# Reading a nanobody interface on a PqqD family protein

The binder, a nanobody, covers a short strand and the neighbouring helices of a PqqD family protein from Ignavibacteria. This surface mixes aromatic and aliphatic side chains with polar and acidic ones.

Target sequence: MNRLNKLAVNSEGFIFDPTTGDSYTVNPTGLFIINSLREGKEIDQIAEELSKEFEETPEEISSDISDFITHLNTYNIY

Starting nanobody: QVQLQESGGGLVQAGGSLRLSCAASGNTILNLSEGWYRQAPGKEREFVAAIRISGRTKYADSVKGRFTISRDNAKNTVYLQMNSLKPEDTAVYYCASDFGRYWGQGTQVTVSS

Modelled complex:
């Protein structure tokens, strides 16, 4: 949550990190996850919400979210 | 939304190989899943392969062992290496993003016997 609040995020999925000057792009699912994390939602809650839109189980989506967060951490975003 | 551009399709003899590419914009891409679907004339679109942001891959049973999905983060490009091609692989191949919610324009792959 901490570092995500510093990001400038728009509705098109463009992300700007003012700390580094770097820019990123996410698809709508990535945008939803980032915004949900910024709102303080737990991973399991986000996975349950996304499972309603995909043919993936909440457990599989939870794993994908965790991997996404790990990947964000490599860019010092999370 | 990220725009998807497929390339690399064409005509190839059975047993041959092709490599499809799906390129995205120049910004660093943080998508959870990228993949490929295909549709042959008169058939429903079917899943082919996906790669998750972690690097985990999934394949349809019909292509396991013959197709390999990969990603080059430096080029923001996803590849589908198709080996040991069969006439049954003939289809329009679509790059897909966001667990199949978004599609490119497609590239034709034709495998002759």
């Amino acid at each position: 949550m901490n570092r995500l609040n510093k990001l400038a995020v728009n509705s098109e999925g463009f992300i700007f990190d003012p700390t580094t000057g770097d820019s990123y792009t996410v698809n709508p699912t990535g945008l939803f996850i980032i915004n949900s994390l910024r709102e303080g939602k737990e991973i399991d809650q986000i996975a349950e919400e996304l499972s309603k839109e995909f043919e993936e189980t909440p457990e599989e989506i939870s794993s994908d979210i965790s991997d996404f967060i790990t990947h964000l951490n490599t860019y010092n975003i999370y | 939304q990220v725009q998807l551009q497929e390339s690399g399709g064409g005509l190839v003899q059975a047993g041959g190989s092709l490599r499809l590419s799906c390129a995205a914009s120049g910004n660093t891409i943080l998508n959870l899943s990228e993949g490929w679907y295909r549709q042959a004339p008169g058939k429903e679109r079917e899943f082919v392969a996906a790669i998750r942001i972690s690097g985990r891959t999934k394949y349809a049973d019909s292509v396991k062992g013959r197709f390999t999905i990969s990603r080059d983060n430096a080029k923001n490009t996803v590849y589908l290496q198709m080996n040991s091609l069969k006439p049954e692989d003939t289809a329009v191949y679509y790059c897909a993003s966001d667990f199949g919610r978004y599609w490119g324009q497609g590239t034709q792959v034709t495998v002759s016997s």

Residues are numbered sequentially along each chain, not by an antibody scheme. All structures and outcomes here are computed predictions, untested by experiment. Each round mutates the reference, meaning the best binder so far.

## 1. L30G + F99Y

In CDR1, L30 packs against target Y24, V26, L72 and Y75 and pairs its backbone with T25. In CDR3, F99 touches target F54. Benchmarked against the reference, L30G + F99Y ranks higher for predicted binding and replaces it.

G30 makes little contact, but binder I29 takes over the strand pairing, while Y99 adds packing on target E56 and a hydrogen bond to D64. Either mutation could be responsible.

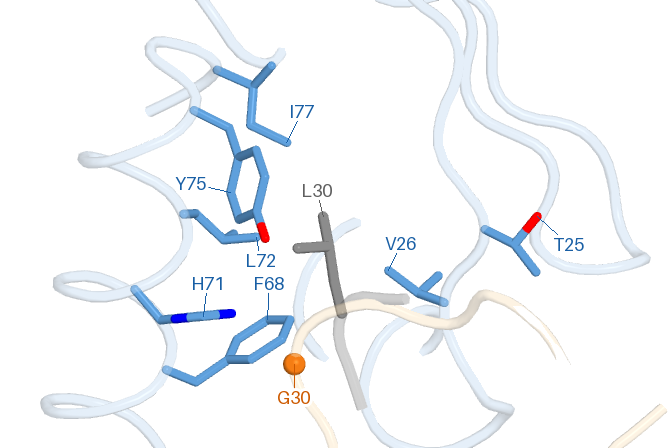
L30G near target T25, V26, L72 and Y75, with the old side chain gray, the new one orange and target residues blue. Each close-up shows one of several predicted models, with close polar atoms joined by dashes; the text goes by what most predictions agree on, which may be fewer bonds.

## 2. I53H

I53, in CDR2, rests on target D67, F68 and H71. Carrying I53H, the binder forms a weaker predicted interaction than the reference. Histidine keeps only H71, suggesting that a flat, polar ring fits this helix less well.

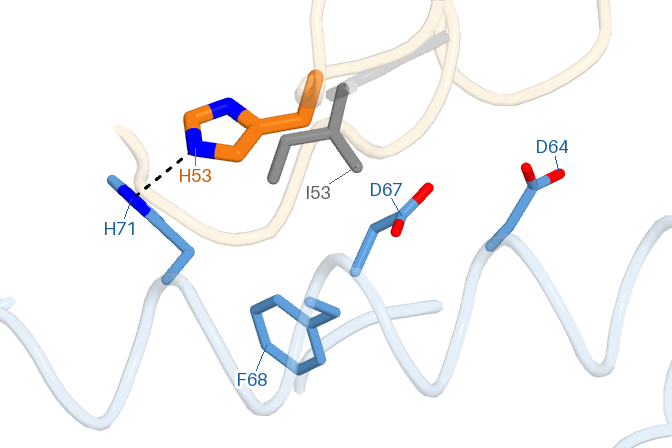
I53H beside target D67, F68 and H71.

## 3. I53N

I53N alters the same contact with target D67, F68 and H71. Given this mutation, the binder is predicted to bind worse. Asparagine only grazes those residues, probably lacking isoleucine's nonpolar bulk.

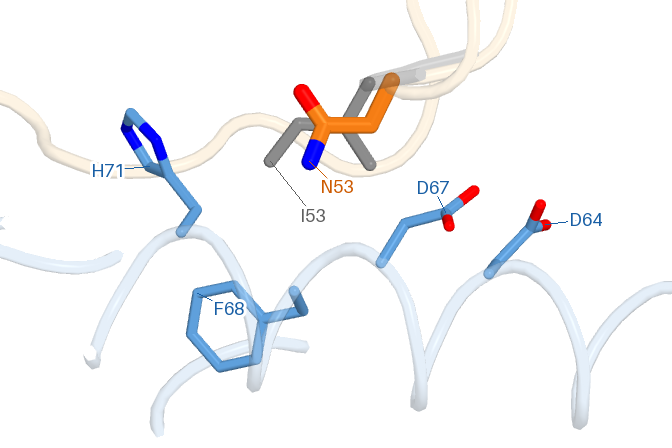
I53N with target D64, D67, F68 and H71.

## 4. G30I

G30 lightly brushes target N27, F68 and H71. Between G30I and the reference, the predicted advantage goes to the reference. Isoleucine gains no real packing, and binder I29 loses its backbone bond to target T25. A branched residue may restrict the loop's shape.

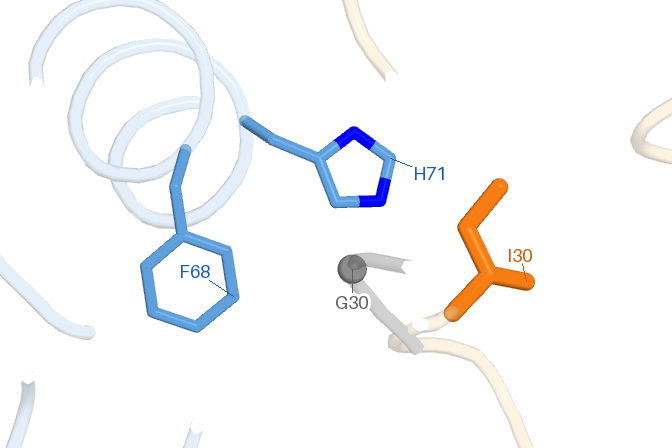
G30I near target F68 and H71.

## 5. N27L + D98V

Binder N27, in CDR1, just reaches target T25, while D98, in CDR3, packs on target N27 and hydrogen-bonds to T29. With N27L + D98V, predicted binding falls sharply.

No reliable bound arrangement emerges. Valine cannot make aspartate's side-chain hydrogen bond, a plausible cost, but the mutations are not separated.

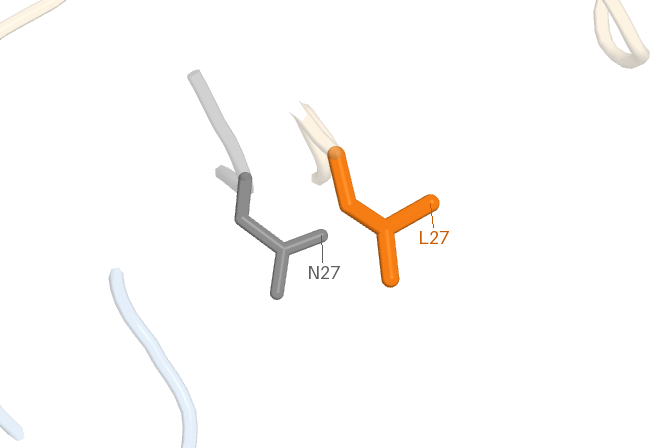
N27L laid onto the earlier design's pose, with no target residue close enough to draw.

## 6. Y102F

Y102, in CDR3, lies against target P28. The Y102F variant ranks about level with the reference for predicted binding and is not kept. Phenylalanine preserves the contact, so the hydroxyl appears dispensable.

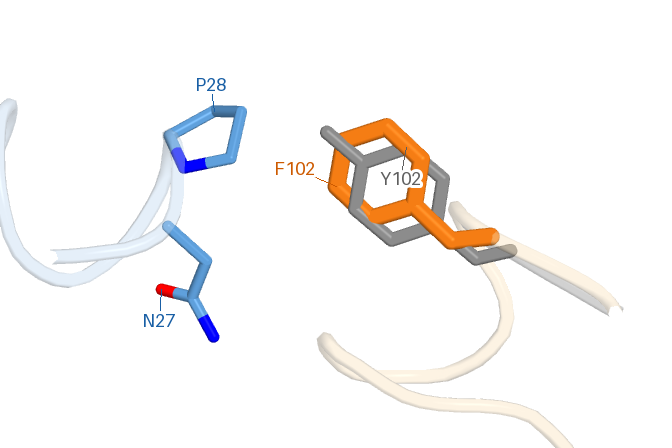
Y102F beside target N27 and P28.

## 7. L32R + R101L

L32, in CDR1, packs on target I33, D64 and F68. R101, in CDR3, touches target P28 and F54, hydrogen-bonds to T29 and forms a salt bridge with E53. Carrying L32R + R101L, the binder has a far weaker predicted interaction.

Its placement is too uncertain to read contacts. Putting charge into a nonpolar site and removing a salt bridge could both hurt.

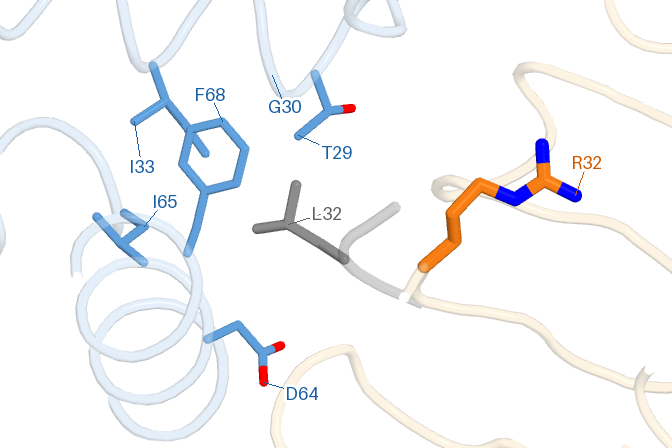
L32R laid onto the earlier design's pose, near target I33, D64 and F68.

## 8. L32F + S54R

L32 sits against target I33, D64 and F68, and S54, in CDR2, hydrogen-bonds to target D67. Given L32F + S54R, the binder is expected to bind worse.

F32 touches target N27, T29, G30, I33 and F68, and R54 forms a salt bridge with D67. However, binder I53 loses target H71 and binder K58 loses target E56. The larger side chains may displace their neighbours, though neither can be singled out.

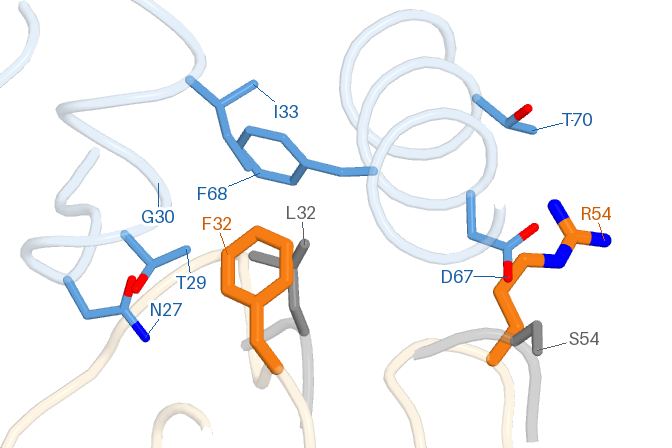
L32F + S54R with target T29, I33, D67 and F68.

## 9. L32E

L32E changes only the leucine that meets target I33, D64 and F68. The predicted advantage lies heavily with the reference. Glutamate still touches I33 and F68 but loses D64. Burying a carboxylate near another acid is probably costly.

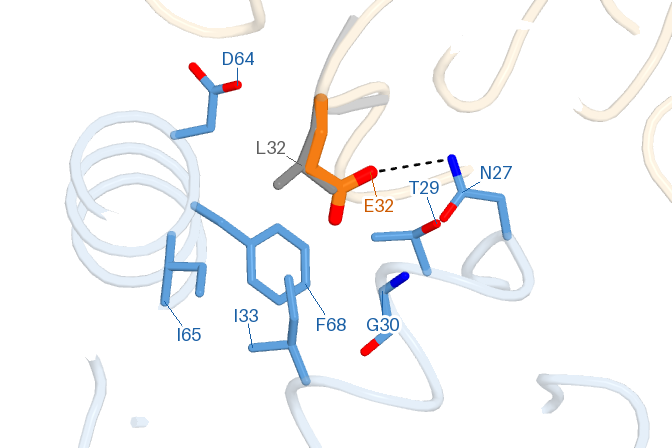
L32E among target I33, D64 and F68.

## 10. D98S + Y102E

D98 contacts target N27 and T29, and Y102 covers target P28. With D98S + Y102E, predicted binding goes down.

S98 hydrogen-bonds to N27 and T29, and E102 still touches P28, but binder R101 loses its hold on P28 and T29. CDR3 may sit less snugly, through either mutation.

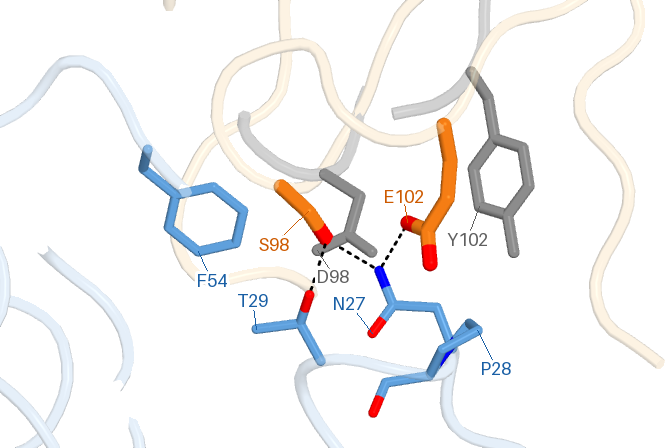
D98S + Y102E with target N27, P28 and T29.

## 11. N31T

N31, in CDR1, hydrogen-bonds to target N27. The N31T variant ranks higher for predicted binding and becomes the reference.

Threonine keeps that bond. Binder T28 gains backbone pairing with target T25, while binder S54 and K58 lose polar links to target D67 and E56. Threonine may steady CDR1, but this trade does not clearly explain the gain.

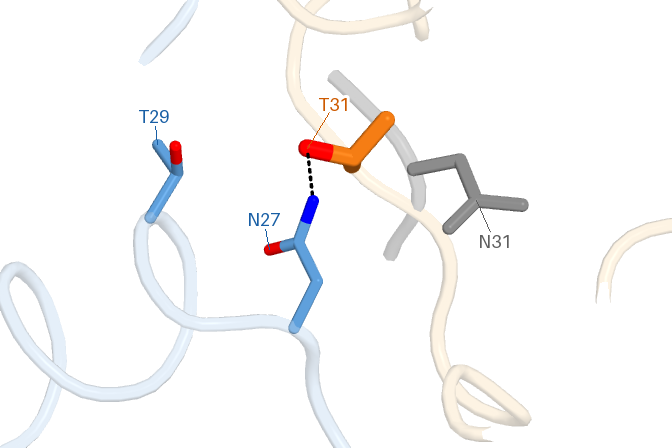
N31T near target N27 and T29.

## 12. G100S

G100, in CDR3, has no consistent contact with the target. Carrying G100S, the binder forms a stronger predicted interaction, and the mutation is kept.

Serine only skims target F54. The S54 and K58 links just lost return, while binder T28 gives up its new pairing. Any benefit is probably indirect, perhaps from a less flexible loop.

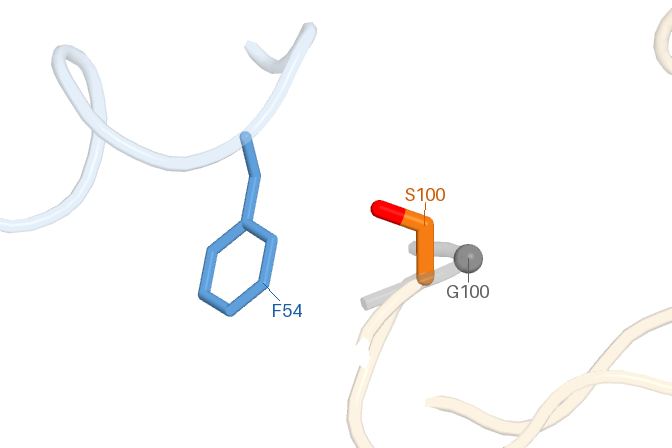
G100S near target F54.

## 13. S54G

S54 packs on target D67 and hydrogen-bonds to it. Given S54G, the binder is predicted to bind better, so this becomes the reference.

Glycine scarcely touches D67, while binder T28 and I29 gain packing on target V26. The local contacts do not explain the improvement, though glycine may ease the CDR2 turn.

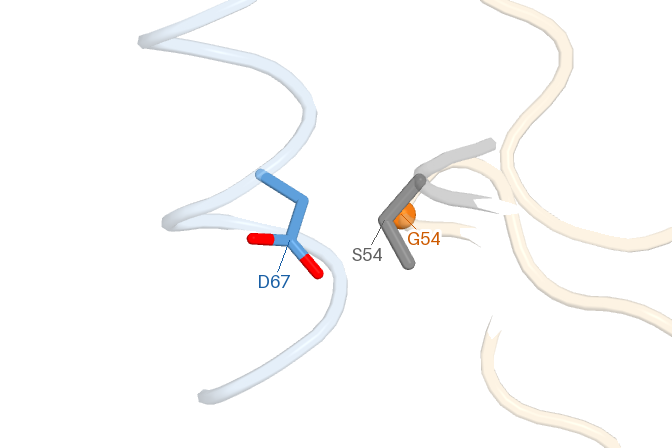
S54G beside target D67.

## 14. Y102K

Y102 still packs on target P28. Between Y102K and the reference, predictions strongly favor the reference. Lysine finds no stable contact, and binder T31 and D98 lose contacts with target N27. Together with Y102F, this suggests that the proline is best covered by an aromatic ring.

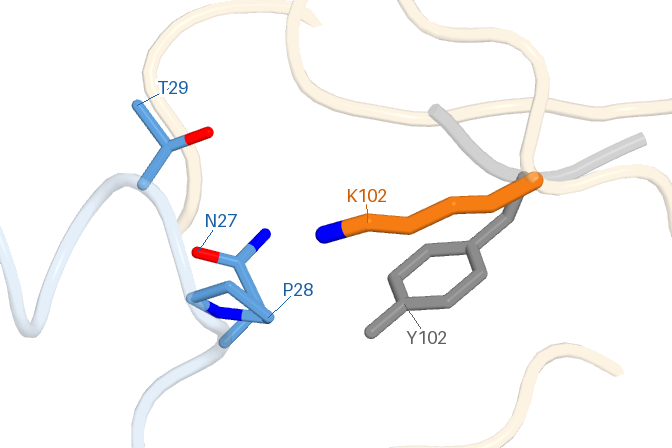
Y102K near target N27, P28 and T29.

## 15. R52E

R52, in CDR2, forms salt bridges with target E56, E60 and D64. With R52E, predicted binding drops steeply. Those bridges vanish and glutamate lies close to D64, so repulsion likely replaces attraction.

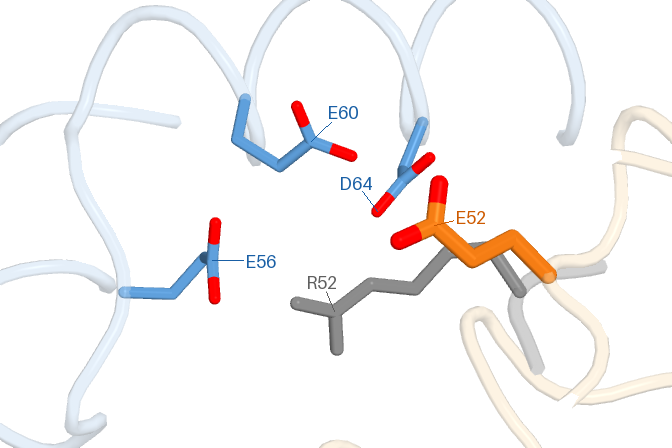
R52E facing target E56, E60 and D64.

## 16. K58F

K58, also in CDR2, pairs with target E56 and E60. The K58F variant ranks about equally for predicted binding, and the reference stays. Phenylalanine packs on E60. Either that compensates, or the lysine's salt bridges contribute little.

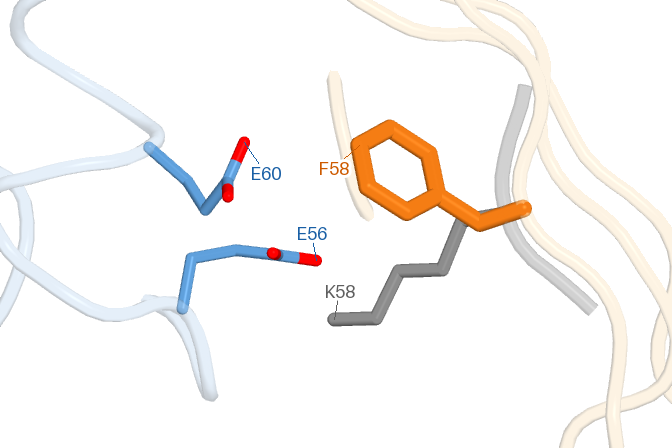
K58F beside target E56 and E60.

## 17. L32R

L32 now contacts target T29, I33, D64 and F68. Carrying L32R alone, the binder forms a far weaker predicted interaction. Arginine holds no lasting contact despite the nearby D64, so this site seems to need nonpolar filling. This mutation may have sufficed to cause the drop in round 7.

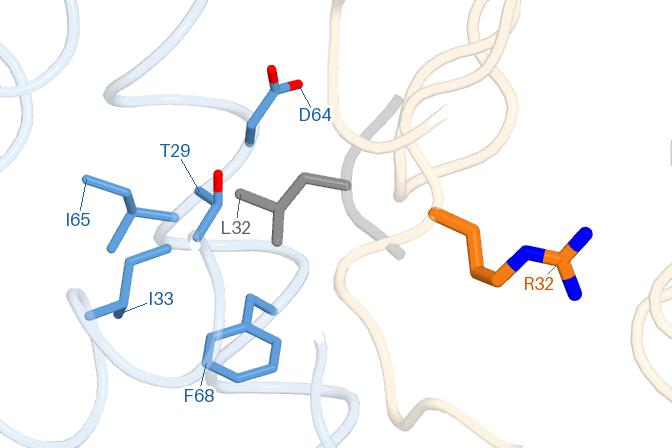
L32R near target T29, I33, D64 and F68.

## 18. L32P

L32P replaces the same leucine against target T29, I33, D64 and F68. Given this mutation, the binder is expected to bind much worse. Proline retains only T29. Although nonpolar, it is probably too short, and it also constrains the backbone.

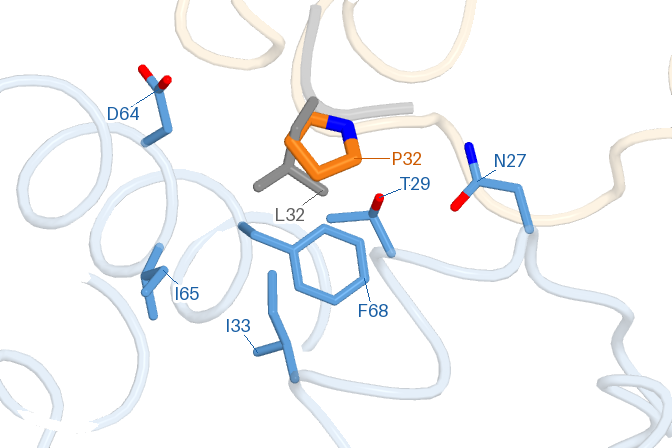
L32P with target T29, I33 and F68.

## 19. I53T

I53 packs along target D64, D67, F68 and H71. Between I53T and the reference, the reference has a large predicted advantage. Threonine keeps only H71. It is branched like isoleucine but smaller and polar, which again points to a need for nonpolar bulk.

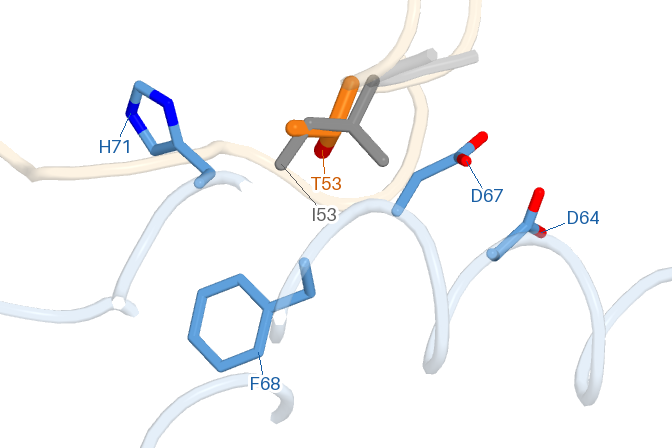
I53T beside target D64, D67, F68 and H71.

## The resulting design

The best design carries L30G + N31T + S54G + F99Y + G100S. It ranks far above the start for predicted binding, with a confidently modelled interface.

Final nanobody: QVQLQESGGGLVQAGGSLRLSCAASGNTIGTLSEGWYRQAPGKEREFVAAIRIGGRTKYADSVKGRFTISRDNAKNTVYLQMNSLKPEDTAVYYCASDYSRYWGQGTQVTVSS

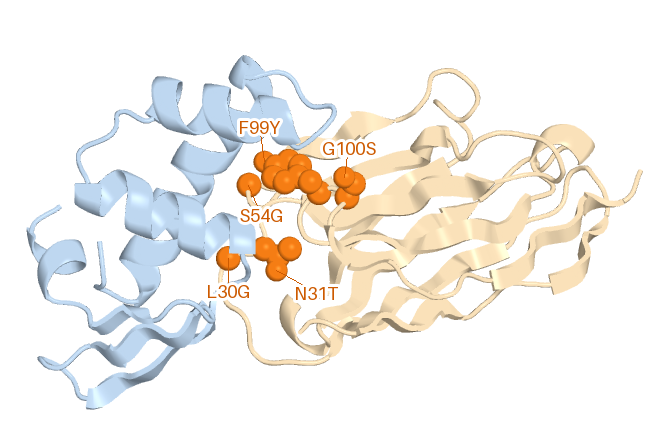
The final complex, with the target pale blue, the binder pale orange and side chains differing from the start as orange spheres.

## What this target wants

The predictions favor aliphatic side chains around target F68, supplied by binder L32 and I53. They also favor positive charge at binder 52, facing target E56, E60 and D64, and an aromatic ring at binder 102 over target P28. Charge at binder 58 appears optional.

Along the target's strand and the following turn, the favored design pairs the backbone of I29 with target T25 and hydrogen-bonds T31 to target N27. Glycine is preferred at binder 30 and 54, and serine at 100, probably for loop shape. Binder D98, Y99 and R101 bond to target T29, D64 and E53 respectively, although none was mutated alone.

The predictions argue against charge or proline at binder 32, polar residues at 53, an acid at 52, isoleucine at 30 and lysine at 102.